The starting design is an 82-residue helical minibinder that lies against a BlaI/MecI/CopY family transcriptional regulator from unclassified Acidobacteriota.

Target: MLTPLELDIMKAVWQRSPTTVREVQEAIRPGRQLAYTTVMTTMDRLCQKGFVTRILRARTHYYDPAVDYTVVRDEAVQILIKSFFGSKEKLKEFLDGEGSEFLPRPAPEPLPRSGFDETLL

Starting binder: SEKEDIAESVELIKEIKEKVKDSPELVEFIDILIDLVKKKLKGVLAKIVRYVLKNLAANPSPGFVMNGFFVIHILIDRSNAQ

Co-folded model of the target and the binder:
Amino acid sequence: MLTPLELDIMKAVWQRSPTTVREVQEAIRPGRQLAYTTVMTTMDRLCQKGFVTRILRARTHYYDPAVDYTVVRDEAVQILIKSFFGSKEKLKEFLDGEGSEFLPRPAPEPLPRSGFDETLL
Amino acid sequence: SEKEDIAESVELIKEIKEKVKDSPELVEFIDILIDLVKKKLKGVLAKIVRYVLKNLAANPSPGFVMNGFFVIHILIDRSNAQ
């Protein structure tokens, strides 16, 4: 699962790749003013998690996405459906104007991580 | 109304922040999420986000909260990308 900082960095990587730590730092600056080393450490963590690949070219590390945005988006939609509504039918009922009558479902804590890890291709 | 949904969502995020204050990664996420909700949350998505946040506040385990925040972040980005 991507943390919020990791997700903001991945959005910068998906918008421009191959990219560098400095380019990502500048891309996220309007919403986040982070030190170069913080951005670098987070990008290396994303590499360890398999979300980006890193290569050395002309003495500069370049990063490319290893996981496509659509894969991450589709996983978020599946979590919304399964963990928060239970089914597509319940989500549809909520959107059709019955939402104020819906009570929160108990969280199924063990399953979302397994499903997420299985779809990290 | 949209304004009421946004205001309630911000208050729910603050409530969740207190419940997960011992998790540095979640605390870091909270400021980003408040900003996203205030600036970009619109329409029917505000209703969905409020419901997700109610579920998180009711069961604020770190893993569940992280999953919910991830979903909210992606949903807001998806709606604004159209």
């Amino acid at each position: 699962m991507l943390t919020p900082l990791e997700l903001d960095i991945m959005k910068a990587v998906w918008q421009r790749s191959p990219t560098t730590v400095r380019e990502v730092q500048e891309a996220i600056r309007p919403g986040r003013q982070l030190a170069y080393t913080t951005v670098m450490t987070t990008m290396d963590r994303l590499c360890q998690k398999g979300f980006v690949t890193r290569i050395l070219r002309a003495r500069t590390h370049y990063y490319d996405p290893a996981v496509d945005y659509t894969v991450v988006r589709d996983e978020a939609v599946q979590i919304l459906i399964k963990s928060f509504f239970g089914s597509k039918e319940k989500l549809k009922e909520f959107l059709d104007g019955e939402g104020s009558e819906f009570l929160p479902r108990p969280a199924p804590e063990p399953l979302p991580r397994s499903g997420f890890d299985e779809t990290l291709l | 109304s949209e304004k009421e949904d946004i205001a309630e969502s911000v208050e729910l995020i603050k409530e969740i922040k207190e419940k997960v204050k011992d998790s540095p990664e979640l605390v870091e996420f909270i400021d980003i999420l408040i900003d996203l909700v205030k600036k970009k949350l619109k329409g029917v998505l505000a209703k969905i986000v409020r419901y997700v946040l109610k579920n998180l506040a009711a069961n604020p385990s770190p893993g569940f909260v992280m999953n919910g925040f991830f979903v909210i972040h992606i949903l807001i980005d998806r709606s604004n990308a159209q």

Binder helices 3 and 4 cover a hydrophobic surface that includes target Ala76, Ile79, Leu80, Phe84 and Phe94. Helix 4 also reaches target Asp8 and Lys11, while helix 2 sits by target Pro4 and Arg32. All structures and binding effects here are computed; none is measured.

## Variant 1: S61N

S61N likely makes the binder neither tighter nor looser than the starting design. Neither serine nor asparagine holds a steady target contact from this loop position, so there seems little to gain or lose. The binder keeps Ser61.

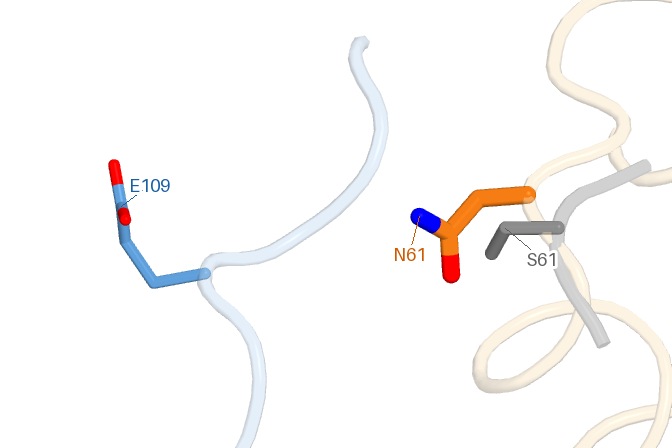
S61N near target Glu109, with the old side chain in gray, the new one in orange and the target residue in blue. In every panel, a dashed line is a polar contact in that particular model; the text counts only contacts that most of the models share.

## Variant 2: N55Y

According to the prediction, N55Y binds about as well as the starting design. On helix 3, tyrosine still touches target Phe84 but loses asparagine's hydrogen bond to the backbone of target Arg105. A new hydrogen bond from binder Lys47 to the backbone of target Gly97 may compensate. Asn55 stays.

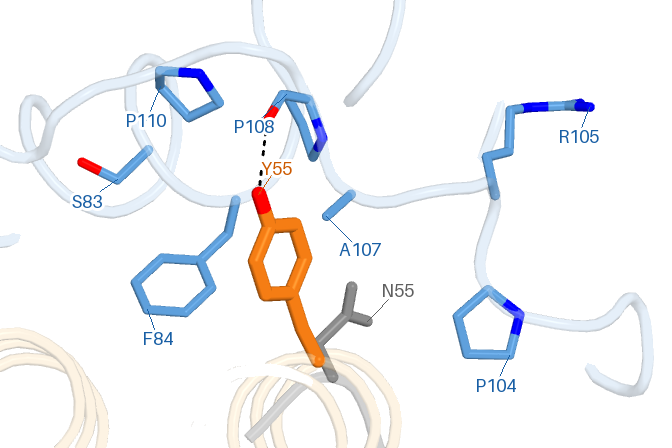
N55Y with target Phe84, Arg105 and their neighbors.

## Variant 3: F64D

For F64D, the modelled interface binds worse than the starting one. Binder Phe64 on helix 4 rests against target Phe84, whereas aspartate finds no steady partner. Losing that aromatic contact probably explains the drop, and the mutation is dropped.

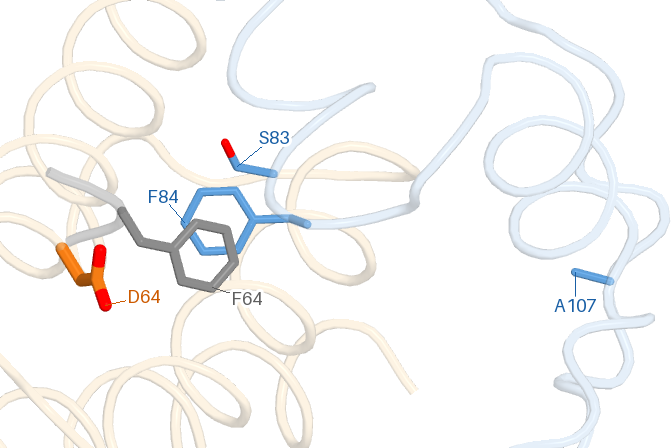
F64D with target Ser83, Phe84 and Ala107.

## Variant 4: V71Y

V71Y is predicted to lower affinity. Binder Val71 on helix 4 meets target Ala76, Ile79 and Leu80, and tyrosine adds target Phe84. However, binder Ile48 changes partners and binder Glu28 loses its salt bridge to target Arg32, suggesting that the ring disturbs the surrounding fit. Val71 stays.

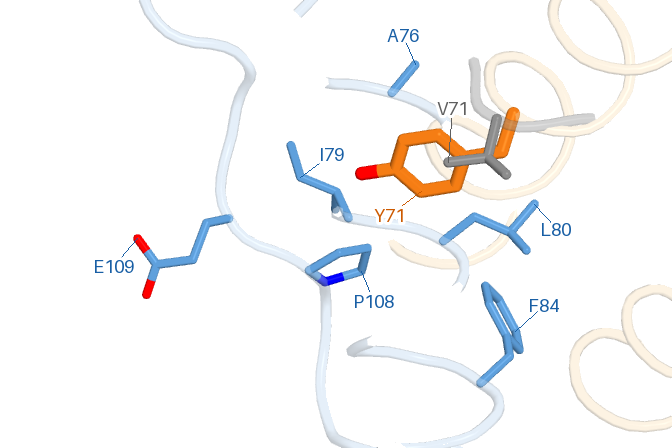
V71Y with target Ala76, Ile79, Leu80 and Phe84.

## Variant 5: V52Y

With V52Y, computed binding is far weaker than in the starting design. Binder Val52 on helix 3 sits against target Phe84. The variant cannot be placed reliably on the target, so crowding by the ring is only a plausible guess. Val52 stays.

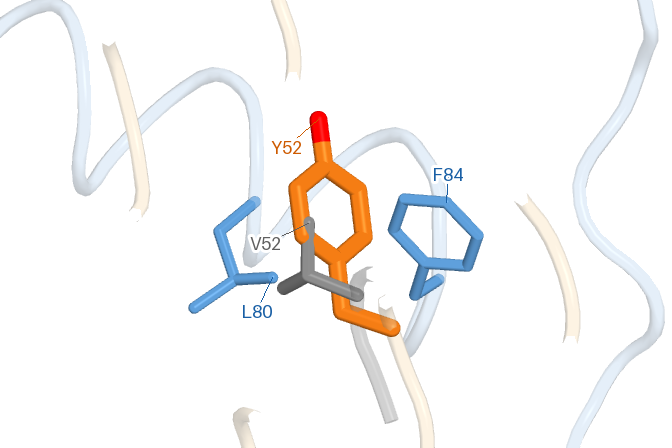
V52Y with target Leu80 and Phe84.

## Variant 6: H73E

H73E likely gives a tighter binder than the starting design. Histidine, on helix 4, touches target Leu7 and hydrogen-bonds to target Asp8 and Lys11. Glutamate keeps the leucine contact and forms a salt bridge with the lysine, which apparently outweighs having the negative aspartate nearby. H73E is carried forward.

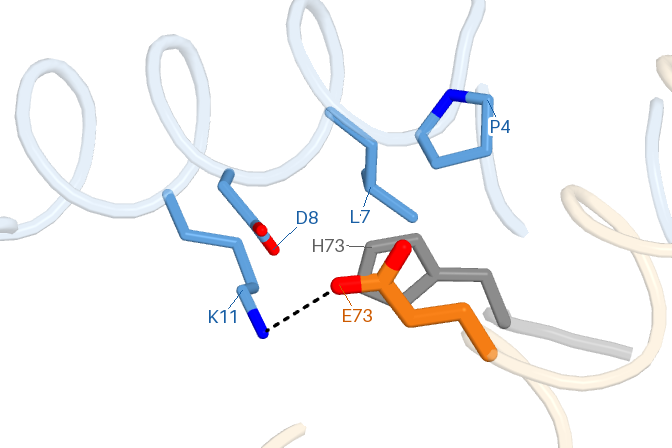
H73E with target Pro4, Leu7, Asp8 and Lys11.

## Variant 7: L45Y

The prediction has L45Y binding better than the best design so far. Binder Leu45 on helix 3 has no steady target contact, while tyrosine reaches target Phe102. That aromatic pairing may help, as may a new hydrogen bond from binder Lys47 to the backbone of target Phe94. L45Y is kept alongside H73E.

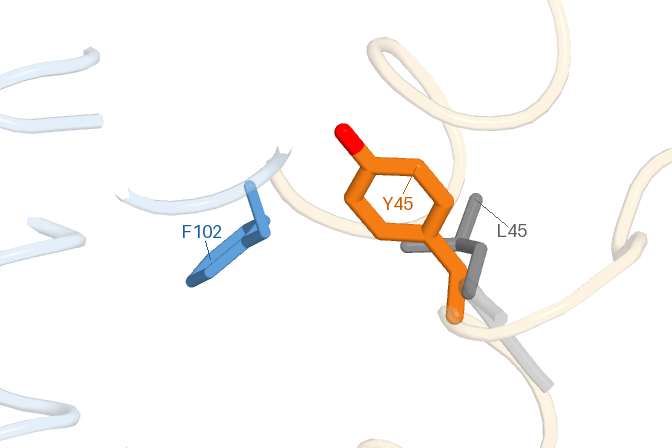
L45Y with target Phe102.

## Variant 8: F64V

With F64V, the interface is expected to bind worse than in the best design so far. Valine is hydrophobic, yet like aspartate it loses the contact with target Phe84. The position seems to need reach as well as a nonpolar surface, so the binder retains Phe64.

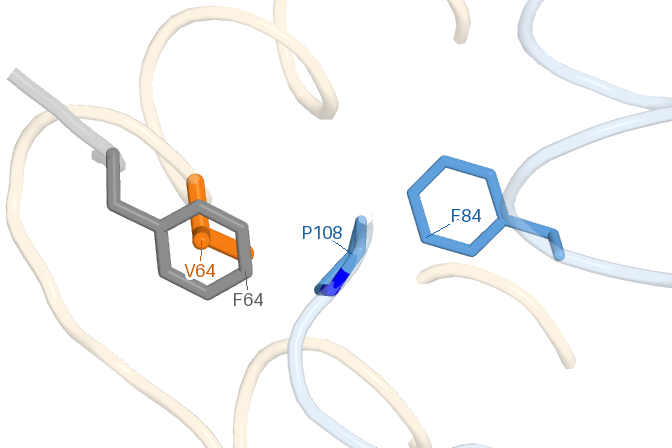
F64V with target Phe84 and Pro108.

## Variant 9: E73F

E73F is predicted to lower affinity sharply. Phenylalanine still touches target Leu7 but cannot form the salt bridge to target Lys11. It also offers the nearby charges no hydrogen-bonding partner, which probably adds to the cost. Glu73 stays.

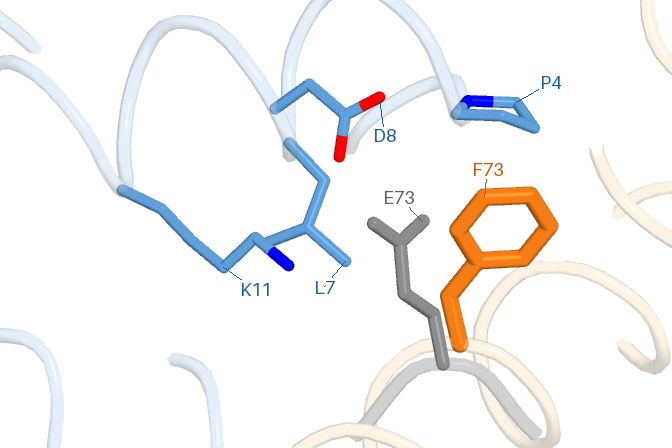
E73F with target Pro4, Leu7, Asp8 and Lys11.

## Variant 10: F29E

In F29E, modelled binding is stronger than in the best design so far. Binder Phe29 on helix 2 contacts only target Pro4. Glutamate preserves that contact and adds a salt bridge to target Arg32, the likely source of the gain. F29E joins H73E and L45Y.

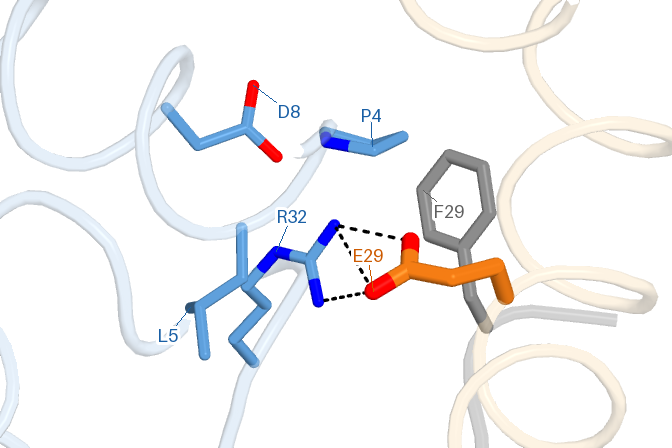
F29E with target Pro4, Leu5, Asp8 and Arg32.

## Variant 11: I32D

I32D likely makes the binder far looser than the best design so far. On helix 2, binder Ile32 leans against target Arg32, and aspartate replaces that packing with a salt bridge. Binder Glu29 already pairs with this arginine, so another acid may not repay the lost nonpolar contact, though the contacts alone don't explain so large a drop. Ile32 stays.

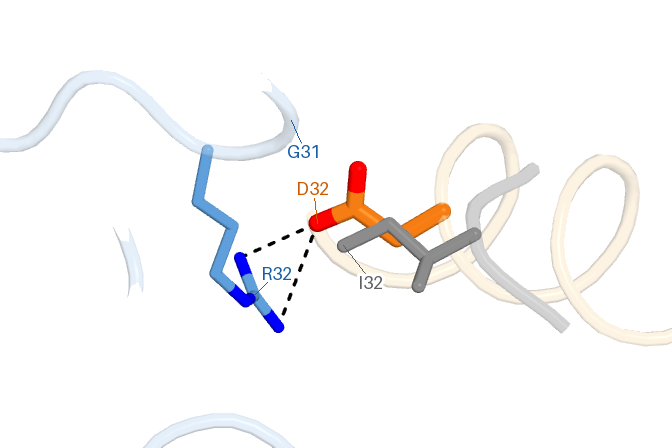
I32D with target Gly31 and Arg32.

## Variant 12: V71S

According to the prediction, V71S binds worse than the best design so far. Valine here touches target Ile79 and Leu80, and serine keeps only the latter. Binder Tyr51 also loses its hydrogen bond to the backbone of target Phe84. A small polar side chain probably covers this hydrophobic patch poorly, and valine is retained.

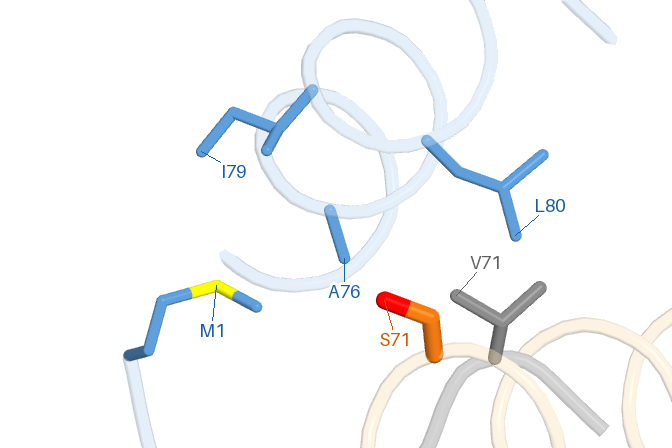
V71S with target Met1, Ala76, Ile79 and Leu80.

## Variant 13: V52G

For V52G, the computed interface binds far worse. Glycine only grazes target Phe84, and the binder shifts, losing hydrogen bonds to the backbones of target Phe84 and Phe94 while making new contacts elsewhere. Valine appears to help seat helix 3, and it stays.

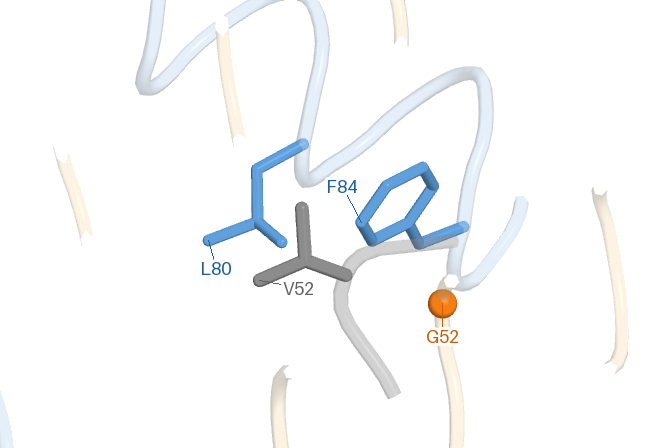
V52G with target Leu80 and Phe84.

## Variant 14: V71W

V71W comes out as affinity-lowering in the prediction. Tryptophan adds target Met1, Ala76 and Phe84 to valine's contacts, but binder Ile48 loses target Leu80, and binder Leu56 loses target Phe84. The hydrogen bond from binder Tyr51 goes too. As with tyrosine, the bulk seems to win contacts at its neighbors' expense. Val71 stays.

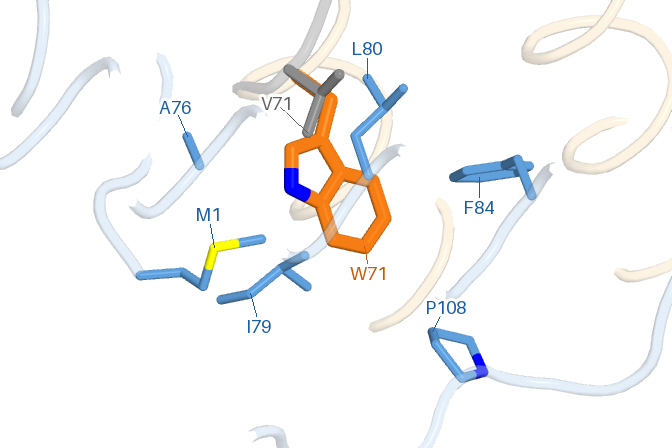
V71W with target Met1, Ala76, Ile79, Leu80 and Phe84.

## Variant 15: V52W

With V52W, expected binding is far weaker than in the best design so far. No dependable bound arrangement emerges, so there are no new contacts to read. The result echoes tyrosine and suggests that valine's place beside target Phe84 has no room for a large ring. The mutation is discarded.

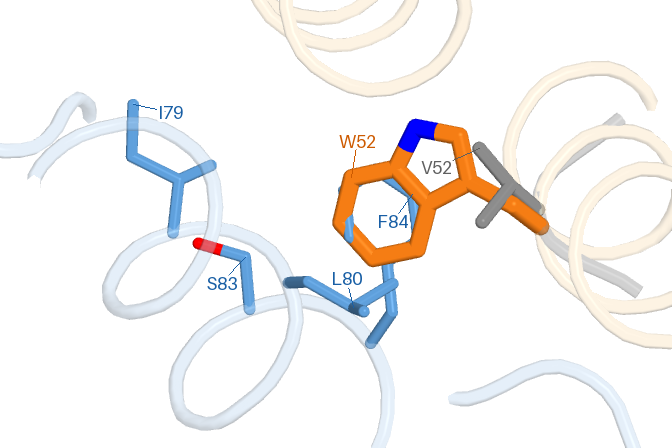
V52W laid onto the earlier design's pose, with target Ile79, Leu80, Ser83 and Phe84.

## Variant 16: E73D

E73D likely loosens binding relative to the best design so far. Aspartate makes the same kinds of contact as glutamate, including the salt bridge to target Lys11, although binder Arg78 stops resting against target Arg73. The contacts don't clearly explain the loss; the shorter side chain may give poorer geometry. The binder keeps Glu73.

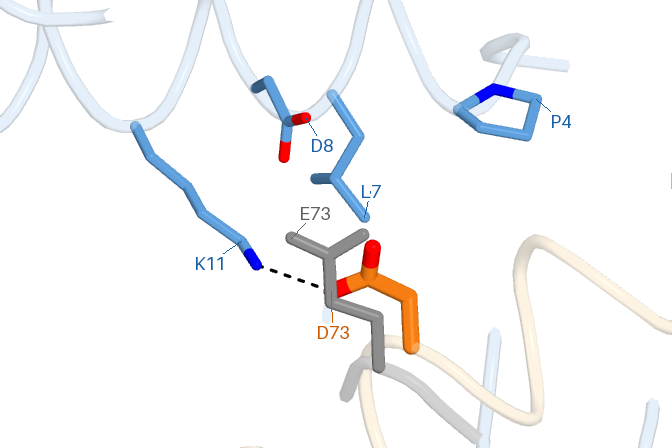
E73D with target Pro4, Leu7, Asp8 and Lys11.

## Variant 17: V52I

V52I is predicted to bind worse than the best design so far. Isoleucine keeps target Phe84 and adds target Leu80, while binder Arg78 loses its packing with target Arg73. Together with the glycine and aromatic variants, this suggests a snug site where even one extra carbon is unwelcome. Val52 stays.

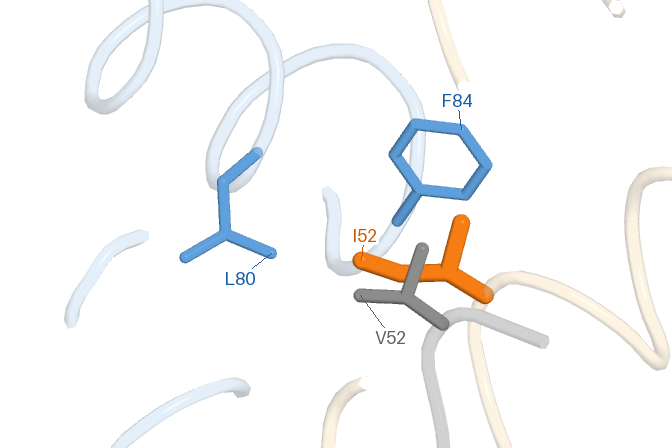
V52I with target Leu80 and Phe84.

## What this target wants

The best design overall carries F29E, L45Y and H73E. It is predicted to bind far better than the starting design, with a confidently modelled interface.

Final binder: SEKEDIAESVELIKEIKEKVKDSPELVEEIDILIDLVKKKLKGVYAKIVRYVLKNLAANPSPGFVMNGFFVIEILIDRSNAQ

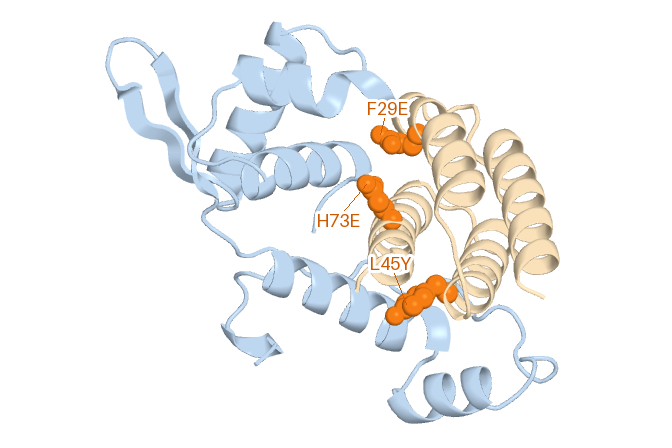
The final complex, with the target in pale blue, the binder in pale orange and the side chains that differ from the start as orange spheres.

The predictions favor a closely fitted hydrophobic center. Binder Ile48, Tyr51, Val52, Leu56 and Phe64 cover the region around target Leu80 and Phe84, while binder Phe70, Val71, Ile74 and Leu75 extend the surface across target Ala76, Ile79 and Leu80. Among the side chains tried, valine does best at binder positions 52 and 71, and phenylalanine at 64. Tyrosine is favored at 45, although its contact with target Phe102 does not persist in the final model, leaving the reason uncertain.

At the charged edge, the predictions favor glutamate at binder positions 29 and 73, pairing with target Arg32 and Lys11 while keeping nonpolar contact with target Pro4 and Leu7. They argue against trading binder Ile32's packing for a salt bridge, shortening or removing the acid at 73, shrinking the side chain at 64, or going either larger or smaller than valine at 52 and 71.